Variants of a minibinder against a putative bacterial antibiotic biosynthesis monooxygenase

Target, putative antibiotic biosynthesis monooxygenase: MPDDSEPMSGYNGGYVDTKILVTLNMIVRPERRSDLLGAMRGILEPSRVERGCLSYRLYQEVQDENAFVLLEEWKTQKDLESHIRTDNQRQLLAIMDLLSEQYEVKFNTVSHTSGMELIENVLKRVGPR

Starting binder: SNEERIVEAVRKLREKRAENPNKPRKVFIYDDLARKLAEHLAEGRFDPGDDNLQSLLTLASVAIAQ

Co-folded model of the target and the binder:
């Protein structure tokens, strides 16, 4: 297997369908928390079955019941762009703007993914890092 | 009735849209909510157990109150 520095950059020249990881952090108004949860239930499963959706999950912070992260993975940029045009995404925009006190969305192009091997390799290098 | 609730929500969303012509994100949201609610009217889908309809009405209510 190629090392971590080569796989995605060497496979397809100027055309690489690279996964997009989307993080949406929301702090919801406390009085709107149940409204957010209800509205999100209506869009989670429909979004999960869209072409190229690898993950679409809503998480609530253990120590702050009003803090949420929607974590999305899309197989390609084009799949993400198609999703952005859907009624589900339009409804998410309404949820973000109307129900949250603040929010931050980030679109992250994933150039490389490691698993447990990263941790194991670091632990094998005992001593100064 | 649920039909009447939807009609009123659409009317008020369009009013909010007209009041905020220079706020593109809000205009986009109001138009999208109004369109989806109007689709429920056109299709005769007024079931109170319709979770999507209830979510749309909740979002519309919040938008109208702001």
């Amino acid at each position: 297997m190629p090392d971590d520095s080569e796989p995605m950059s060497g496979y397809n020249g100027g055309y690489v369908d690279t996964k997009i990881l989307v993080t949406l952090n929301m702090i919801v108004r406390p009085e709107r928390r149940s409204d957010l949860l209800g509205a999100m239930r209506g869009i989670l499963e429909p979004s999960r079955v869209e072409r190229g959706c690898l993950s679409y999950r809503l998480y609530q912070e253990v120590q702050d019941e009003n803090a949420f992260v929607l974590l999305e993975e899309w197989k390609t940029q084009k799949d993400l762009e198609s999703h952005i045009r859907t009624d589900n995404q339009r409804q998410l925009l309404a949820i973000m703007d109307l129900l949250s006190e603040q929010y931050e969305v980030k679109f992250n192009t994933v150039s490389h993914t490691s698993g447990m091997e990263l941790i194991e390799n670091v632990l094998k290098r005992v001593g100064p890092r | 009735s649920n039909e009447e609730r939807i009609v009123e929500a659409v009317r008020k969303l369009r009013e909010k849209r007209a009041e905020n012509p220079n706020k593109p994100r809000k205009v986009f949201i109001y138009d999208d909510l109004a369109r989806k609610l109007a689709e429920h009217l056109a299709e005769g889908r007024f079931d109170p157990g319709d979770d999507n309809l209830q979510s749309l009405l909740t979002l519309a209510s919040v938008a109208i109150a702001q």

All structures and binding effects described here are computed predictions, not measurements.

Mutant 1. By the model's reckoning, the K36R/Q66K variant binds about as well as the starting design, which remains the baseline. R36 stays against target D87 but trades a hydrogen bond to its backbone for one to target Q91. K66 touches target L98 without the backbone hydrogen bond that Q66 makes.

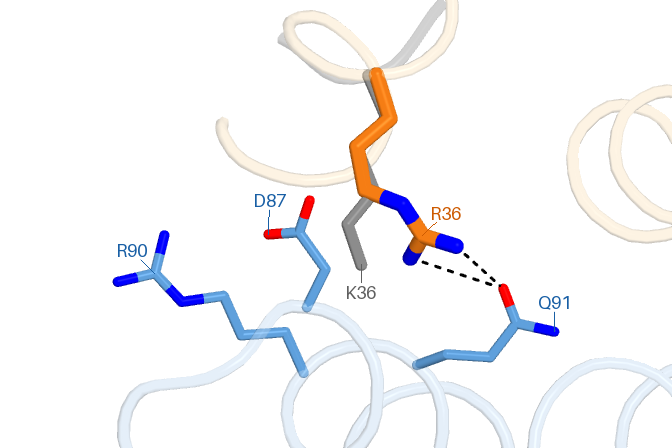
K36R near target D87, R90 and Q91, with the old side chain gray, the new one orange and target residues blue. In every panel, a dashed line is a polar contact in that particular model; the text goes by what most predictions agree on, which may be fewer bonds.

Mutant 2. The V62D variant's predicted affinity is far lower than the baseline's. V62, in binder helix 3, rests against target R32, L98 and L99, and the mutant cannot be placed reliably. A carboxylate probably suits the two leucines poorly, despite the nearby arginine.

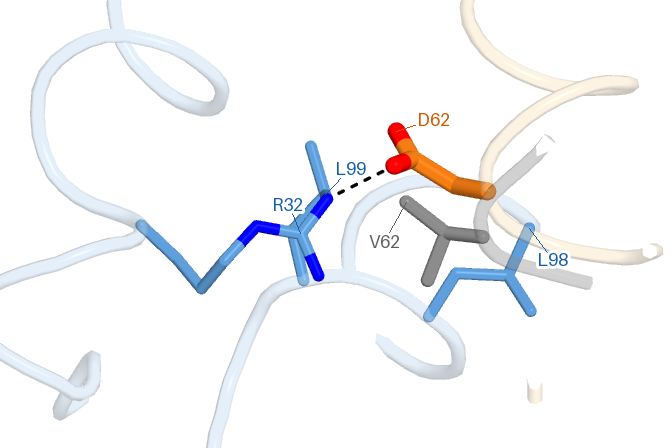
V62D with target R32, L98 and L99.

Mutant 3. Once R25E and T58S are made, the binder is expected to grip the target more loosely than the baseline does. R25 originally touches target L93 and forms a salt bridge with target D97, while T58 meets target D35. Repulsion between E25 and that D97 is plausible, but the mutant's pose is uncertain and neither replacement is tested alone.

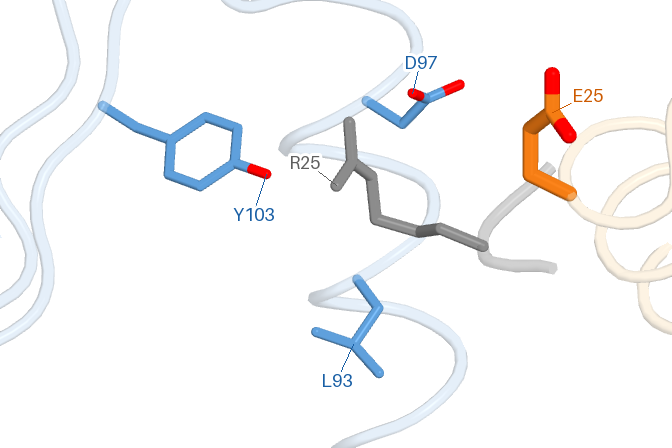
R25E with target L93, D97 and Y103.

Mutant 4. Summary for V62F: a predicted setback. No dependable pose emerges, but the space that valine occupies beside target R32, L98 and L99 may be too small for an aromatic ring. Hydrophobicity alone seems insufficient here.

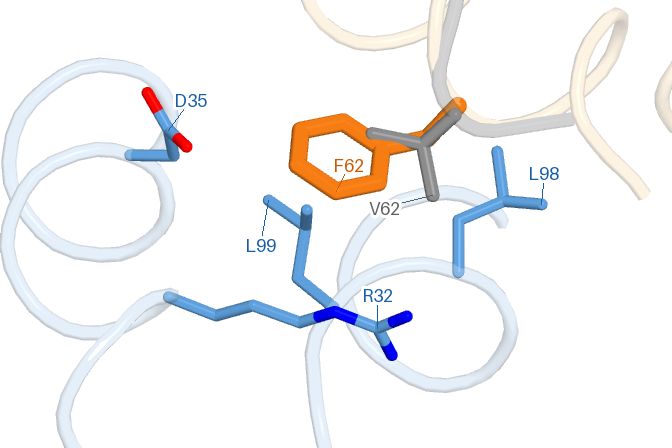
V62F with target R32, D35, L98 and L99.

Mutant 5. Given L59N, modelled binding drops sharply. L59, in binder helix 3, nestles among target Q91, A94, I95, L98 and L99. The mutant has no clear placement, and its shorter, polar amide is probably a poor match for this largely nonpolar patch.

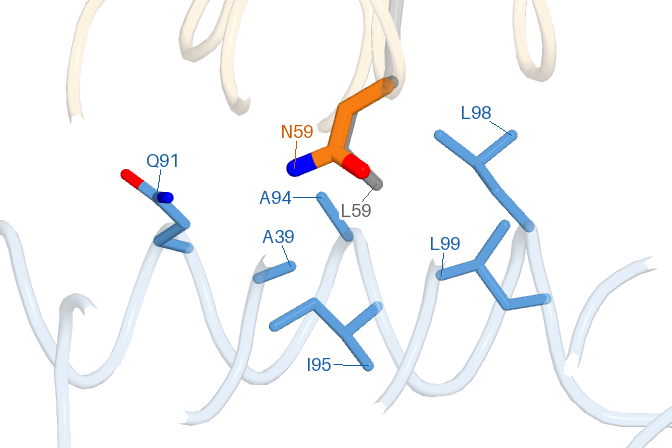
L59N laid onto the baseline pose, with target A39, Q91, A94, I95, L98 and L99.

Mutant 6. The model rates R25V/L59F a far weaker binder than the baseline. Valine cannot keep the salt bridge to target D97, and phenylalanine may crowd the leucine's site around target I95 and L98. Without a trustworthy pose, both explanations are tentative.

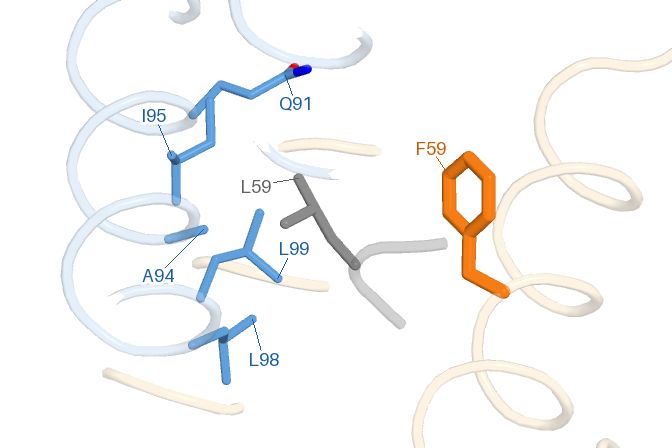
L59F laid onto the baseline pose, with target Q91, A94, I95, L98 and L99.

Mutant 7. For R35Y/V62Q, computed affinity is much lower than the baseline's. Tyrosine removes the charge that pairs R35 with target D87, while glutamine puts a polar group where valine meets target L98 and L99. Either could contribute, and the new contacts are unresolved.

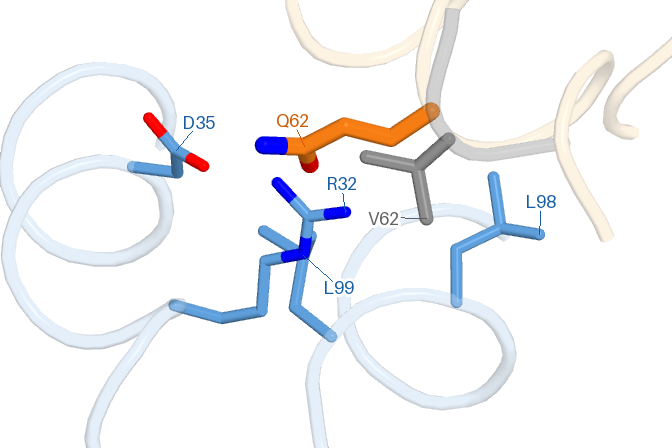
V62Q overlaid on the baseline pose, with target R32, D35, L98 and L99.

Mutant 8. With N22D and K36D in place, the predicted grip is looser than the baseline's. Binder loop position 22 has no steady target contact before or after. D36 loses lysine's hydrogen bond to the backbone of target D87 and brings a like charge close to it, suggesting repulsion. The salt bridge from binder K26 to target D97 also disappears.

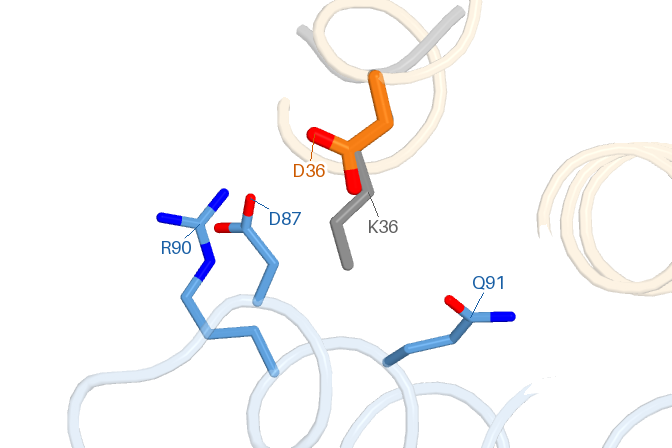
K36D with target D87, R90 and Q91.

Mutant 9. The computed verdict on I29Y/L33E is a large setback. I29, in binder helix 2, lies against target L93, A94 and D97, whereas L33 only grazes target L98. The mutant's position is uncertain, but extra bulk or a new charge could disturb this mostly nonpolar contact.

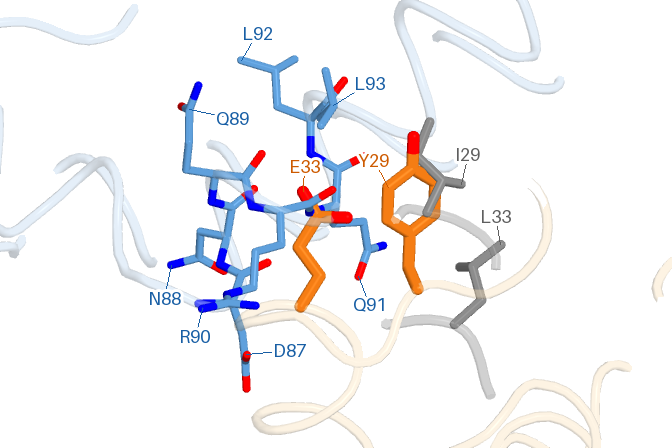
I29Y and L33E laid onto the baseline pose, with target D87 through L93.

Mutant 10. Given K36W and S55G, predicted binding rises, and this mutant becomes the baseline. Where lysine engages only target D87, W36 hydrogen-bonds to it and spreads across target D87, R90 and Q91. S55 rests on target A39, while G55 merely brushes target G38 and A39. Binder D51 now reaches target R41 and binder N52 hydrogen-bonds to the backbone of target G42, while binder D32 leaves target R90 and the like charge of target D87. Broader packing and a closer approach of helix 3 may both help.

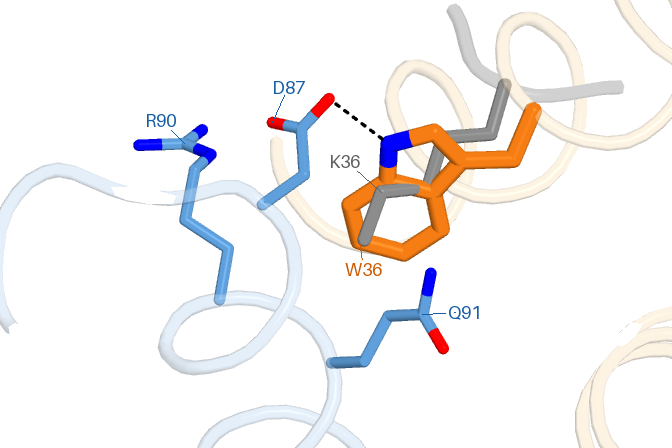
K36W with target D87, R90 and Q91.

Mutant 11. By the model's estimate, L59F alone gives a far weaker binder than the new baseline. L59 now sits among target A39, I95, L98 and L99, and phenylalanine yields no reliable pose. The site appears to select for shape as well as nonpolar character.

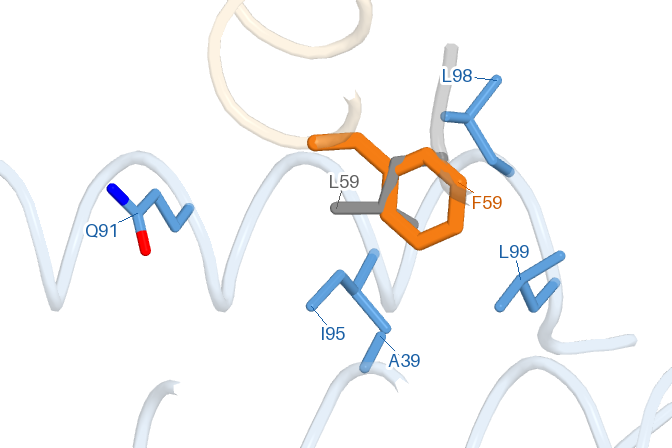
L59F with target A39, Q91, I95, L98 and L99.

Mutant 12. The D51N/L59K variant's modelled affinity falls far below the baseline's. Asparagine removes a negative charge beside target R41, and lysine would carry a positive one into the leucine's hydrophobic site. The pose is unresolved, though the loss fits the other replacements of L59.

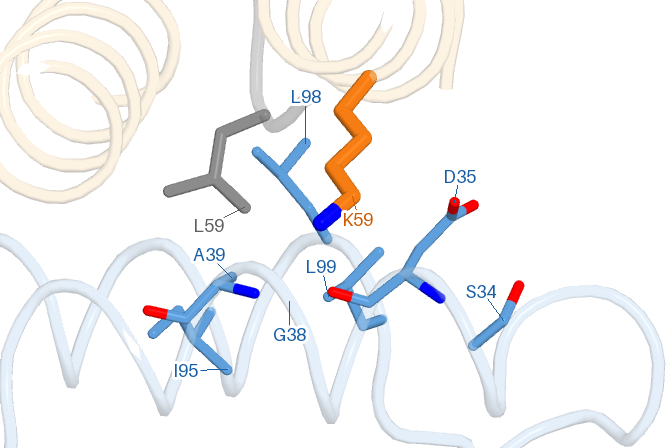
L59K overlaid on the baseline pose, with target residues including A39, I95, L98 and L99.

Mutant 13. Once T58I is made, the binder is expected to hold the target more tightly, and the replacement joins the baseline. Threonine touches only target D35, whereas isoleucine also reaches target G38. Glycine leaves the helix surface exposed, and the larger nonpolar side chain probably covers it better.

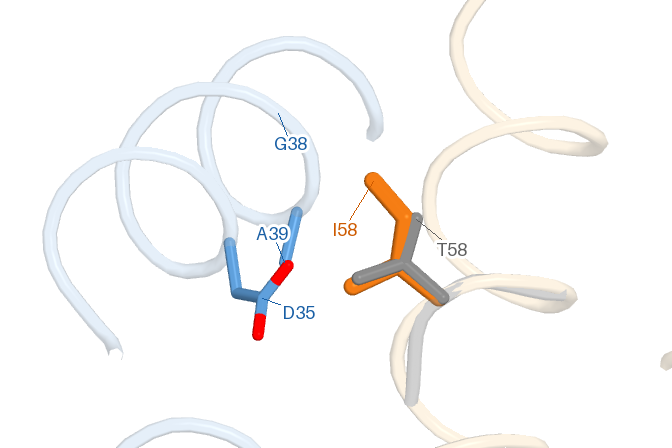
T58I with target D35, G38 and A39.

Mutant 14. Summary for N52M/I58V: a setback in predicted binding. M52 lies against target G42, I43 and P46 but gives up hydrogen bonds to target Q91 and the G42 backbone. V58 keeps target D35 and loses G38. The added packing apparently fails to offset these losses.

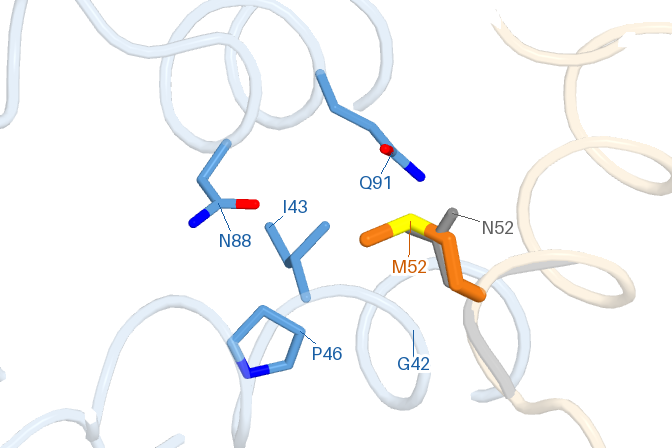
N52M with target G42, I43, P46, N88 and Q91.

Mutant 15. With F28M and W36M, computed binding rises, and both replacements enter the baseline. F28 has no steady contact by this stage, and M28 only skims target R90. M36 retains packing against target D87 and Q91 without tryptophan's hydrogen bond or R90 contact. Binder I29 and L59 regain target A94, and binder D32 returns to target R90. Flexible methionine may let the helices settle better, although neither replacement can be credited alone.

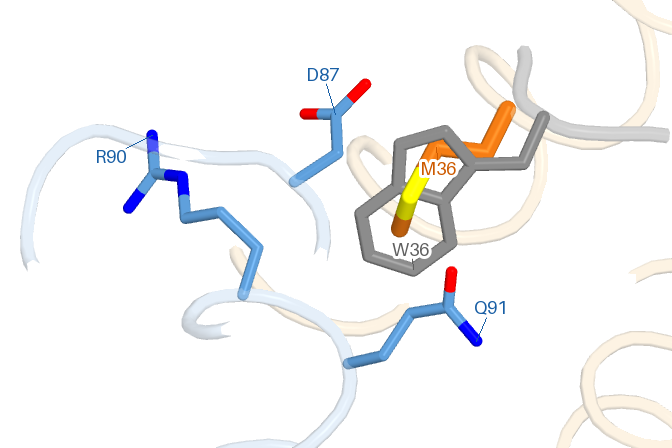
W36M with target D87, R90 and Q91.

Mutant 16. The model judges D51M about as good a binder as the baseline, so D51 is kept. Both side chains lie against target R41, which suggests that this contact does not require a negative charge.

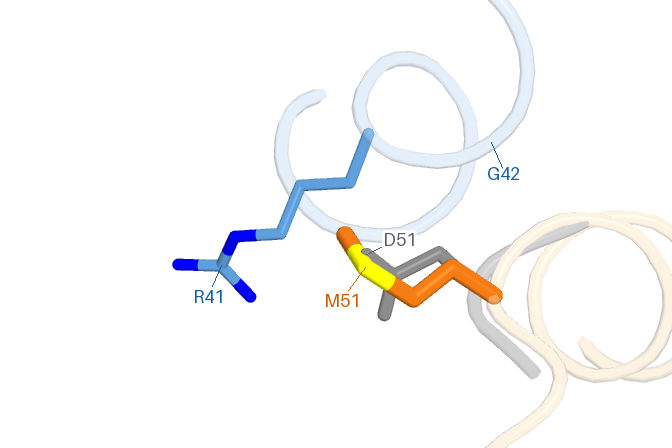
D51M with target R41 and G42.

Mutant 17. The predicted affinity of L33I/M36A is lower than the baseline's. Binder position 33 stays marginal, grazing target L98 either way. A36 loses methionine's packing against target D87 and scarcely reaches target Q91, and binder K26 loses its salt bridge to target D97. Alanine may be too short, though its effect is not isolated.

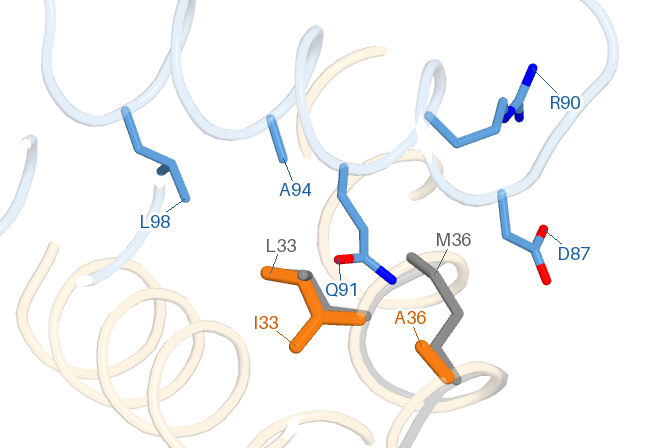
M36A and L33I with target D87, R90, Q91, A94 and L98.

Mutant 18. After I29Y and D51Y, the expected grip is far looser than the baseline's. I29 fits against target A94, D97 and L98, and D51 against target R41, but the mutant has no dependable pose. Because I29Y also features in mutant 9 and position 51 tolerates methionine, crowding at position 29 is the likelier cause.

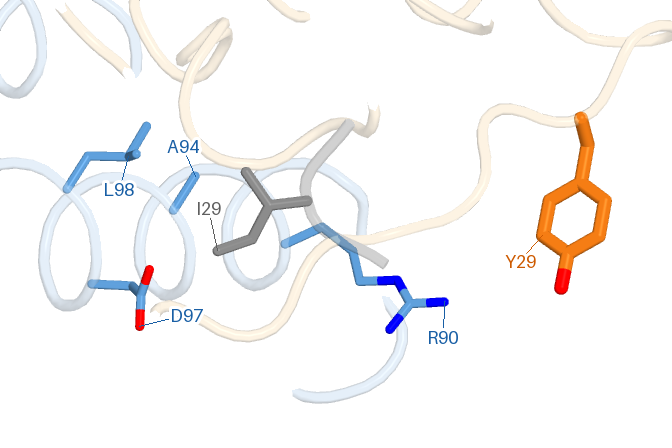
I29Y laid onto the baseline pose, with target R90, A94, D97 and L98.

The best design overall is mutant 15, which carries F28M, K36M, S55G and T58I. Its interface is modelled with confidence, and it is predicted to bind far better than the starting design.

Final binder: SNEERIVEAVRKLREKRAENPNKPRKVMIYDDLARMLAEHLAEGRFDPGDDNLQGLLILASVAIAQ

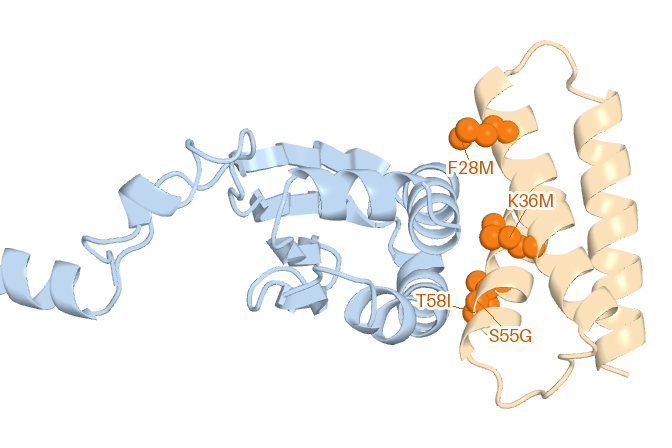
The final complex, with the target pale blue, the binder pale orange and side chains that differ from the start as orange spheres.

The predictions favor a binder whose aliphatic side chains fit closely around target A94, I95, L98 and L99: leucine at binder position 59, valine at 62 and probably isoleucine at 29. Beside target D35 and G38, they favor isoleucine at 58. At 36, a sizeable, uncharged side chain against target D87 and Q91 appears best, and glycine is compatible with 55, although both conclusions rest on paired replacements.

The favored design also keeps salt bridges from binder K26, D32 and R35 to target D97, R90 and D87, respectively, and hydrogen bonds from binder R25 to target Y103 and from binder N52 to target G42 and Q91. The predictions argue most clearly against polar, charged or aromatic residues at 59 and 62. More tentatively, they disfavor tyrosine at 29, alanine at 36, loss of the hydrogen bonds at 52, and acidic residues at 25 or 36, near the target's aspartates.